# Designing a minibinder against a betaproteobacterial cupin

The target is a cupin from Betaproteobacteria, possibly one domain of a larger protein. Its binding site combines a loop near the N-terminus with a strand and helix near the C-terminus.

Target sequence: MNSAGFDPRYRKGDELPWVPFAPYNDKVGIKLLQVDPIRGEMVLLMRVPAGVFLGAHNHRGRVVLYTIRGGWRYLEHDWVARTGDFVYETAGSRHSFQGEPDSDTEMFVIVDGSLEFLDAEGNIYAIEDWRSMLKRLEAHCHIKGIPVPDLVQFPRA

Starting binder, 86 residues: MSDYFGNINSDDLPLFLYQLLVLSADSIEPEIREKLRKEAGDDKDEFELLLSFYMAKAAMKAMGYSDEDVEEYRERAREVIRENFR

Predicted structure:
Amino acid sequence: MNSAGFDPRYRKGDELPWVPFAPYNDKVGIKLLQVDPIRGEMVLLMRVPAGVFLGAHNHRGRVVLYTIRGGWRYLEHDWVARTGDFVYETAGSRHSFQGEPDSDTEMFVIVDGSLEFLDAEGNIYAIEDWRSMLKRLEAHCHIKGIPVPDLVQFPRA
Amino acid sequence: MSDYFGNINSDDLPLFLYQLLVLSADSIEPEIREKLRKEAGDDKDEFELLLSFYMAKAAMKAMGYSDEDVEEYRERAREVIRENFR
């Protein structure tokens, strides 16, 4: 009887890299915390300097967002999320993200499924999921000469 | 805070371009990927460049860059890739 598959996974957040979210906006930082290939799920931190924009994209799965600090909005909605605010999105949302001009923003985010980035005509030009996010992390670590952290979560029976 | 599209002479541009080449290989929708593969013909290096430029152009236009900015980026990026990676 081995409970290893039930134990919590611990990671020191300060030891994980911030990776530019190229090419969508390299001023946006992504700190990948965990991926679950079974669910197709990513857990990450996102940071957005004041006024920074992330263009229109679809989410094929749910998105959970909690604002650690700062303020941001989706251009398609008339609310602004600020420190302590929670946003839950069901599958199929489409939005453009805008950091507020008065503060830097950091968020905790869970993303299920894929993101589909849209060009000016509304056509999908790029698709991101747990696999591409791992490749992004691996490429960053390779260039920086640092070890790739093990962020993959598989249930161990 | 840098914007590599707006600062094509950054010392970090080669690192950015390497990441973009890696990402564009697998992040582009299959129908577009196949169109670009046919446009490149047998030239594998050109195919990889076309993929990365397709993503960069779409991202740049979404951020409000002009066609002239996109062409300037394309010319500089091609030079940097050849000097550092090809």

At the start, the binder's first helix lies along the target helix (K135 to I143). Its third helix meets the target loop (P23 to N25) and the target strand at Y125. All structures and outcomes here are computed, and none has been tested by experiment. Every edit is to the binder, and each mutant is built from and compared with the current lead, initially the starting design.

## L23V and D26N

What happens when the first helix gets a shorter hydrophobic residue and loses a charge?

Result: The modelled interface improves, and this mutant becomes the current lead. V23 rests against target R136 as leucine did, while N26 trades a salt bridge with target K135 for simple packing. Binder M55 gains target A126, and binder Y54 leaves target Y125. Neither edit can be credited alone.

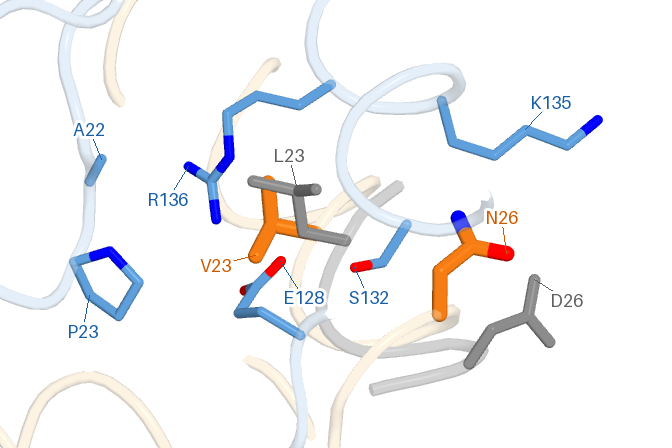
L23V and D26N near target K135 and R136, with old side chains gray, new ones orange and target residues blue. Only one of the repeated predictions is pictured each time, with dashes for its possible hydrogen bonds; some don't hold up in repeat predictions, and the text doesn't count them.

## I8V and V23I

How does the design respond to a shorter loop residue and a longer one in the first helix?

Result: It ranks lower. V8 only grazes target D26, which isoleucine packed against, and I23 keeps the contact with target R136. The weakened loop contact may be responsible, or position 23 may suit the smaller valine.

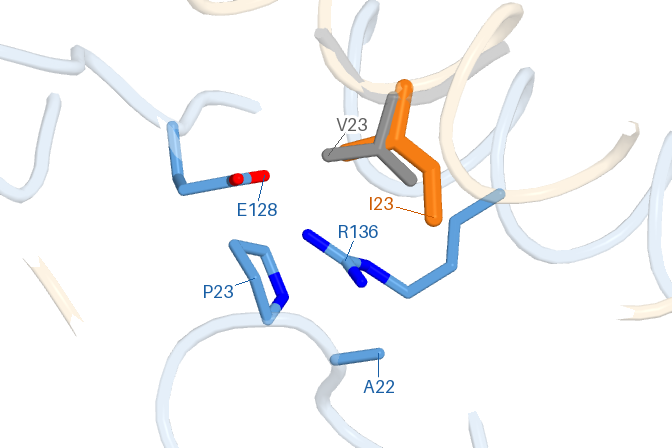
V23I with target A22, P23, E128 and R136.

## A62L and M63F

What do larger hydrophobic residues do at the end of the third helix?

Result: This is a large predicted loss, with no reliable binding arrangement found. Previously, A62 brushed target F53 and L118, and M63 skimmed the target loop and F53. The added bulk may not fit, though that is only an inference.

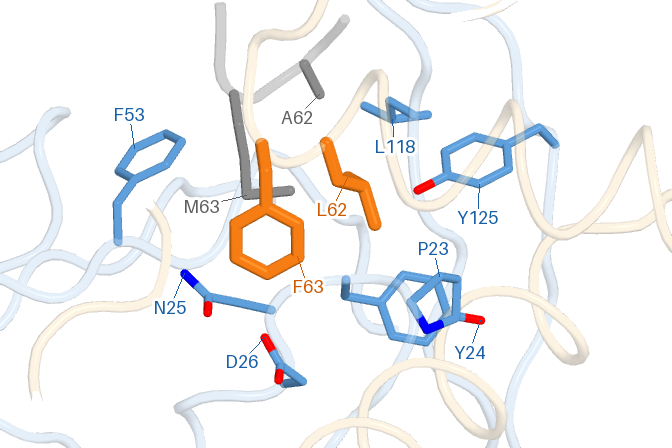
A62L and M63F laid onto the earlier pose, near target Y24, N25, F53 and L118.

## L20I, N26D, A62V and M63N

What follows from two edits in the first helix and two in the third?

Result: Predicted affinity is higher, and all four edits carry forward. I20 adds target A22 to leucine's contact with target P23, and D26 restores the salt bridge to target K135. Where their predecessors made only glancing contact, V62 packs against target D119 and N63 hydrogen-bonds to the backbone of target Y24. An amide plausibly suits exposed loop backbone, but the edits' shares cannot be separated.

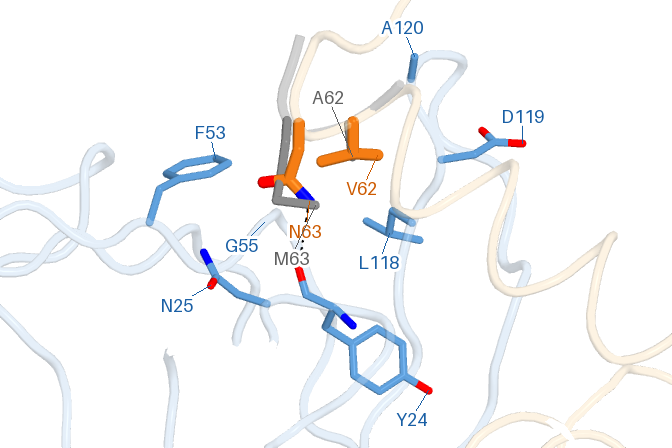
A62V and M63N near target Y24, N25, L118 and D119.

## I8W and A56P

How does the binder fare with tryptophan in its opening loop and proline in its third helix?

Result: The modelled interface deteriorates. W8 loses isoleucine's hold on target D26. P56 packs against target P23, which alanine hardly reached, but binder A59 leaves target Y125 and binder F85 leaves target I143. Proline lacks the backbone NH a helix needs, so distortion may contribute.

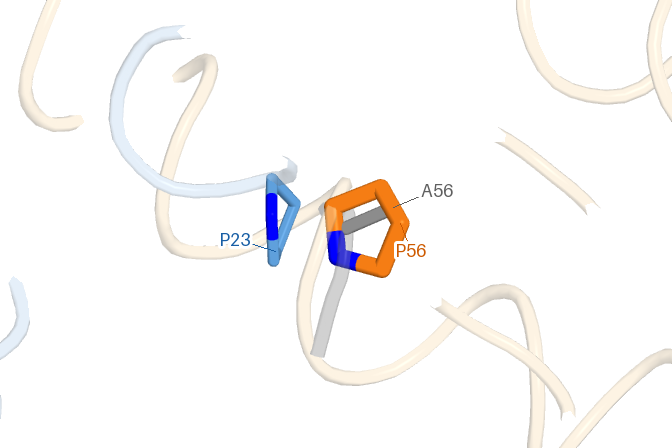
A56P beside target P23.

## V23D, S27W, I32M and A58N

What is the effect of editing all three helices at once?

Result: The mutant ranks far lower. The binder shifts, and D23 forms a salt bridge with target K135 in place of valine's packing on target R136. W27 lies across target Y125 to I127 but loses serine's hydrogen bonds to the I127 backbone. M32 loses a faint contact with target I124, while N58 stays on target Y125. The new contacts apparently cannot replace the old arrangement.

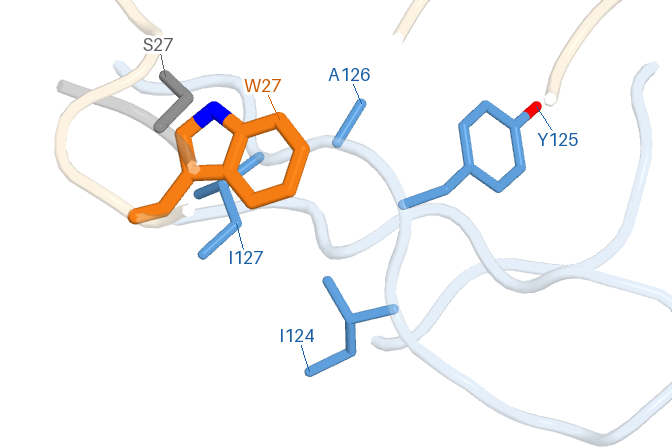
S27W near target Y125, A126 and I127, with the old binder laid onto the new pose.

## M55F and V62A

What happens when the third helix gains an aromatic ring and position 62 returns to alanine?

Result: It underperforms badly in silico, and the model cannot place it with confidence. M55 had spanned target P23, Y24, Y125 and A126, and V62 had met target D119. Earlier leads accepted A62, so suspicion falls on the rigid ring replacing a flexible methionine.

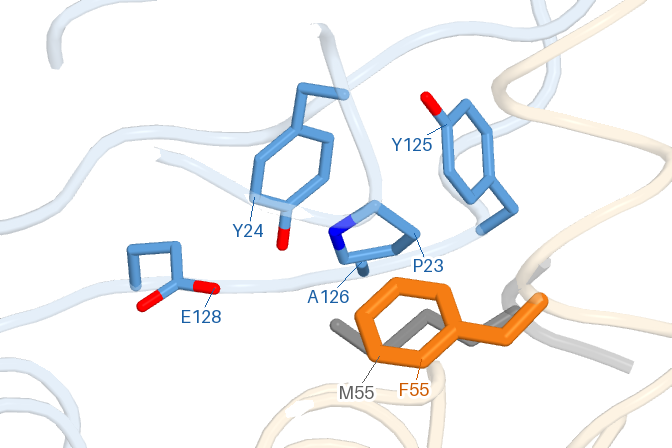
M55F with target P23, Y24, Y125 and A126.

## L15A, I28V, L49F and M55R

How does a charge at position 55 fare alongside three hydrophobic swaps?

Result: Predicted affinity is much lower. R55 gives up methionine's packing and just brushes target Y125, the binder moves, and binder S27 loses its hydrogen bonds to target I127. A15 keeps target I143 but drops H140. V28 loses a light touch on target Y125, and position 49 still has no lasting contact. A charge probably suits the largely nonpolar patch around position 55 poorly.

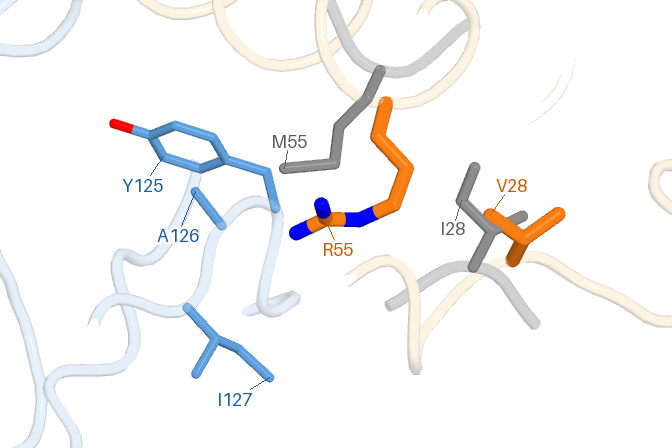
M55R and I28V near target Y125 to I127, with the old binder laid onto the new pose.

## Q19S, I20L, V22I and A58N

What comes of three edits along the first helix plus an amide in the third?

Result: The modelled interface deteriorates sharply. Q19 lightly touched both the target loop and helix, whereas S19 only grazes target A139. L20 keeps target P23 but loses A22, I22 keeps target K135 but loses A139, and N58 remains on target Y125. Thinner packing along the first helix is a plausible cause.

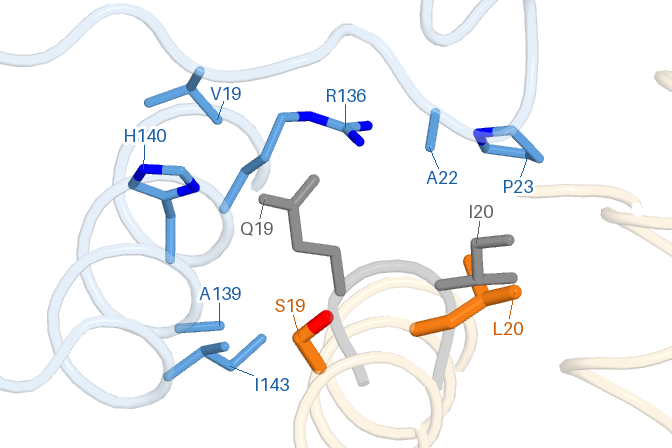
Q19S and I20L among target A22, P23, R136 and A139.

## L15A and V62I

What if position 15 shrinks while position 62 grows?

Result: The ranking is essentially unchanged, and the current lead stays. A15 keeps target I143 without H140, while I62 adds target A120 to the D119 contact. Binder Q19 gains hydrogen bonds to target R136 and the P20 backbone, but the third helix loses packing on target Y125 and A126. These changes may cancel.

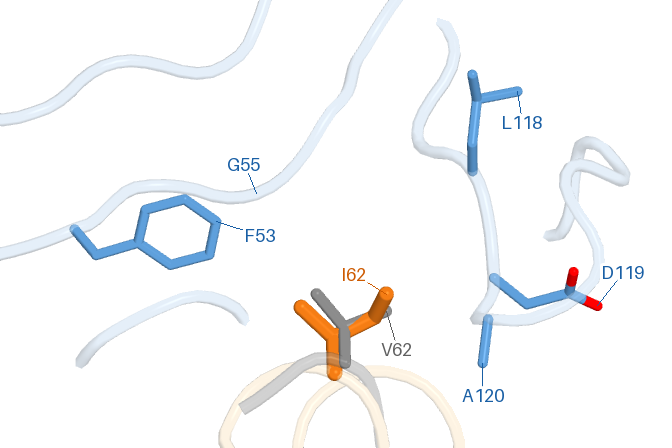
V62I near target L118, D119 and A120.

## F16Y and Q19Y

How do two new tyrosines in the first helix perform?

Result: The outcome is a heavy predicted loss. Y16 keeps phenylalanine's contacts with target P20 and D26. Y19 turns glutamine's light touches into packing on target V19, P20, A139 and H140, and hydrogen-bonds to H140. However, binder L15, M55 and F85 lose target H140, Y24 and I143, respectively. The ring at position 19 may fill its space at the expense of the wider fit.

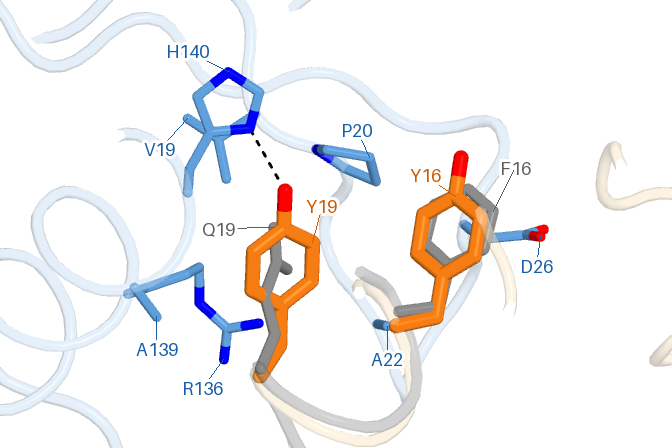
Q19Y and F16Y among target V19, P20, D26, A139 and H140.

## L15I, V22I, D26S and I28T

What do two isoleucines and two small hydroxyl residues do in and just after the first helix?

Result: This mutant ranks well below the current lead. S26 gives up the salt bridge and hardly reaches target K135. I15 retains target I143 but loses H140, while I22 and T28 contact the target much as before. Serine may be too short for K135, since the equally uncharged asparagine still packed there in an earlier lead.

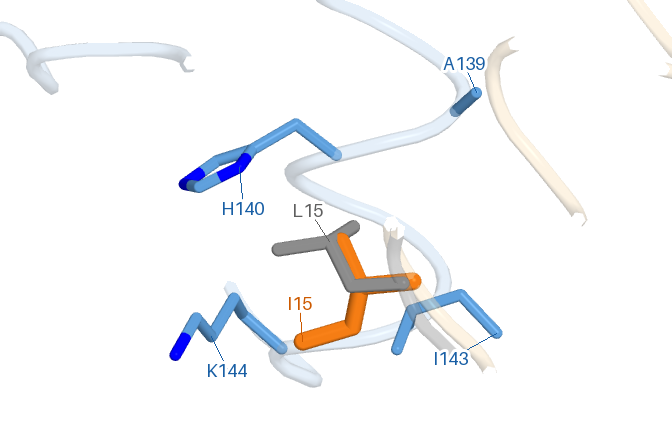
L15I near target A139, H140 and I143.

## Y18D and S27L

How does the first helix respond to an acid at position 18 and leucine at its end?

Result: Predicted affinity falls steeply. Y18 covered target A139, H142 and I143, but D18 only skims I143. L27 packs against target A126, E128 and S132 and keeps the backbone pairing with I127, though serine's side-chain hydrogen bond disappears. A short, charged residue is probably a poor cover for this mostly nonpolar helix face.

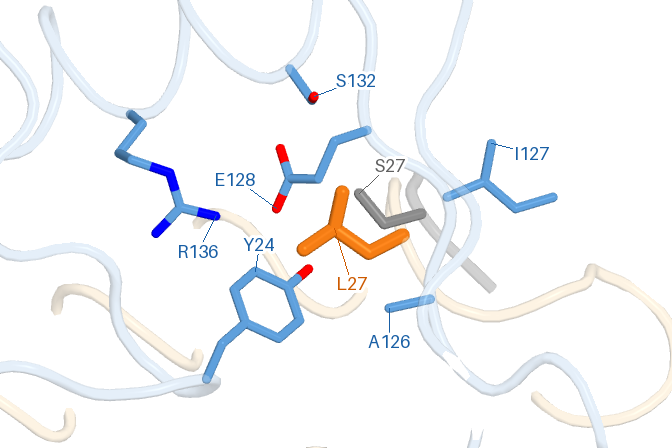
S27L with target A126, I127, E128 and S132.

## V23Y and M55N

What follows from a large ring in the first helix and a small amide in the third?

Result: The mutant greatly underperforms in silico, with no dependable docking position. V23 had rested on target R136, and M55 had linked the target loop and strand. Tyrosine may crowd the first site, asparagine may underfill the second, or both.

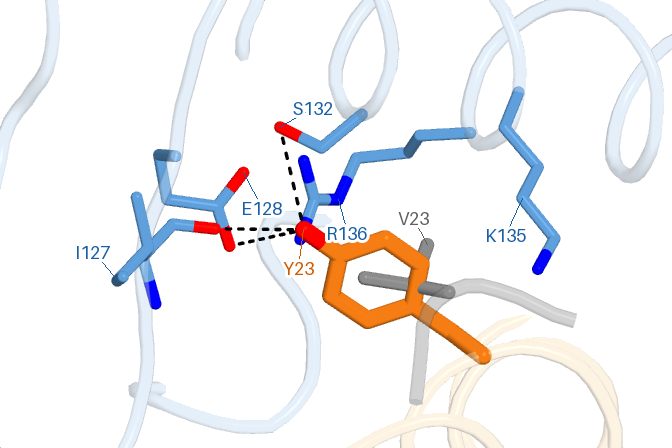
V23Y near target S132, K135 and R136.

## L15A and Y65R

What happens when alanine at position 15 is paired with arginine in the loop after the third helix?

Result: This is a predicted gain, and both edits enter the current lead. A15 again keeps target I143 and releases H140, while position 65 has no persistent target contact before or after. Binder Q19 now hydrogen-bonds to target R136 and the backbone of P20 and A22, although binder S27 loses its side-chain bond to target I127. Q19 also gained bonds with L15A and V62I, so alanine may help it settle. The contacts do not explain any role for R65.

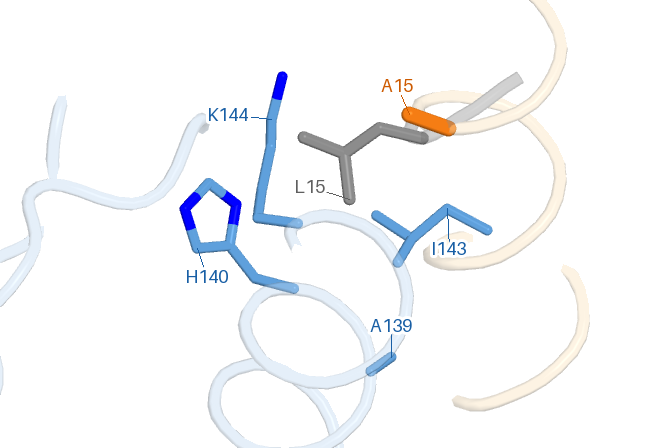
L15A beside target A139, H140 and I143.

## D3N, Y18F, V22L and M55L

How do four conservative edits fare together?

Result: The modelled interface deteriorates markedly. N3 loses faint contacts with target D26 and K27, and F18 preserves tyrosine's packing. L22 keeps target A139 but loses K135. L55 contacts target Y125 and A126 instead of P23 and Y24, and binder Q19 loses its hydrogen bonds. A weaker grip on the target loop may explain the drop.

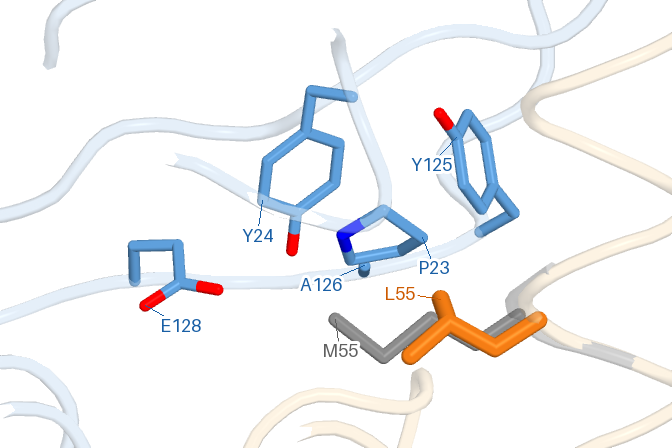
M55L with target P23, Y24, Y125 and A126.

## What this target wants from a binder

The best design overall is the L15A and Y65R mutant, which also carries L20I, L23V, A62V and M63N. It ranks far above the start, and its interface is predicted with confidence.

Final binder: MSDYFGNINSDDLPAFLYQILVVSADSIEPEIREKLRKEAGDDKDEFELLLSFYMAKAAMKVNGRSDEDVEEYRERAREVIRENFR

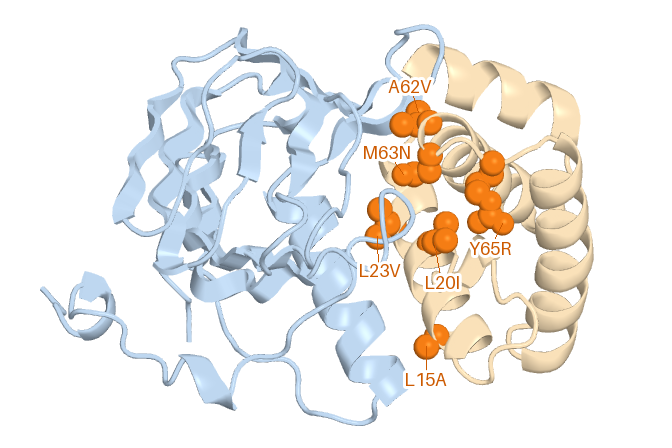
The final complex, with the target pale blue, the binder pale orange and side chains that differ from the start as orange spheres.

Along the target helix, the predictions favor an aromatic residue at binder position 18 over target A139, H142 and I143, compact valines at 22 and 23, and aspartate at 26 facing target K135. Alanine suffices at binder position 15, with glutamine at 19 hydrogen-bonding between the target helix and loop.

At the target loop, they favor binder I20 against target A22 and P23, a flexible methionine at 55, and asparagine at 63 for the Y24 backbone. Every mutant replacing M55 ranks far lower, although each has other edits too. Along the target strand, binder S27 and E29 pair with the backbone of target I127 and Y125, binder A58 rests on Y125, and a modest branched residue at binder position 62 meets target D119.

The predictions disfavor mutants with bulky residues at binder positions 19, 23, 27 or 63, charges at 18, 23 or 55, or proline in the third helix. Because the edits come in groups, these are tendencies. Overall, the predictions favor keeping the loop, strand and helix engaged together over adding contacts at any one spot.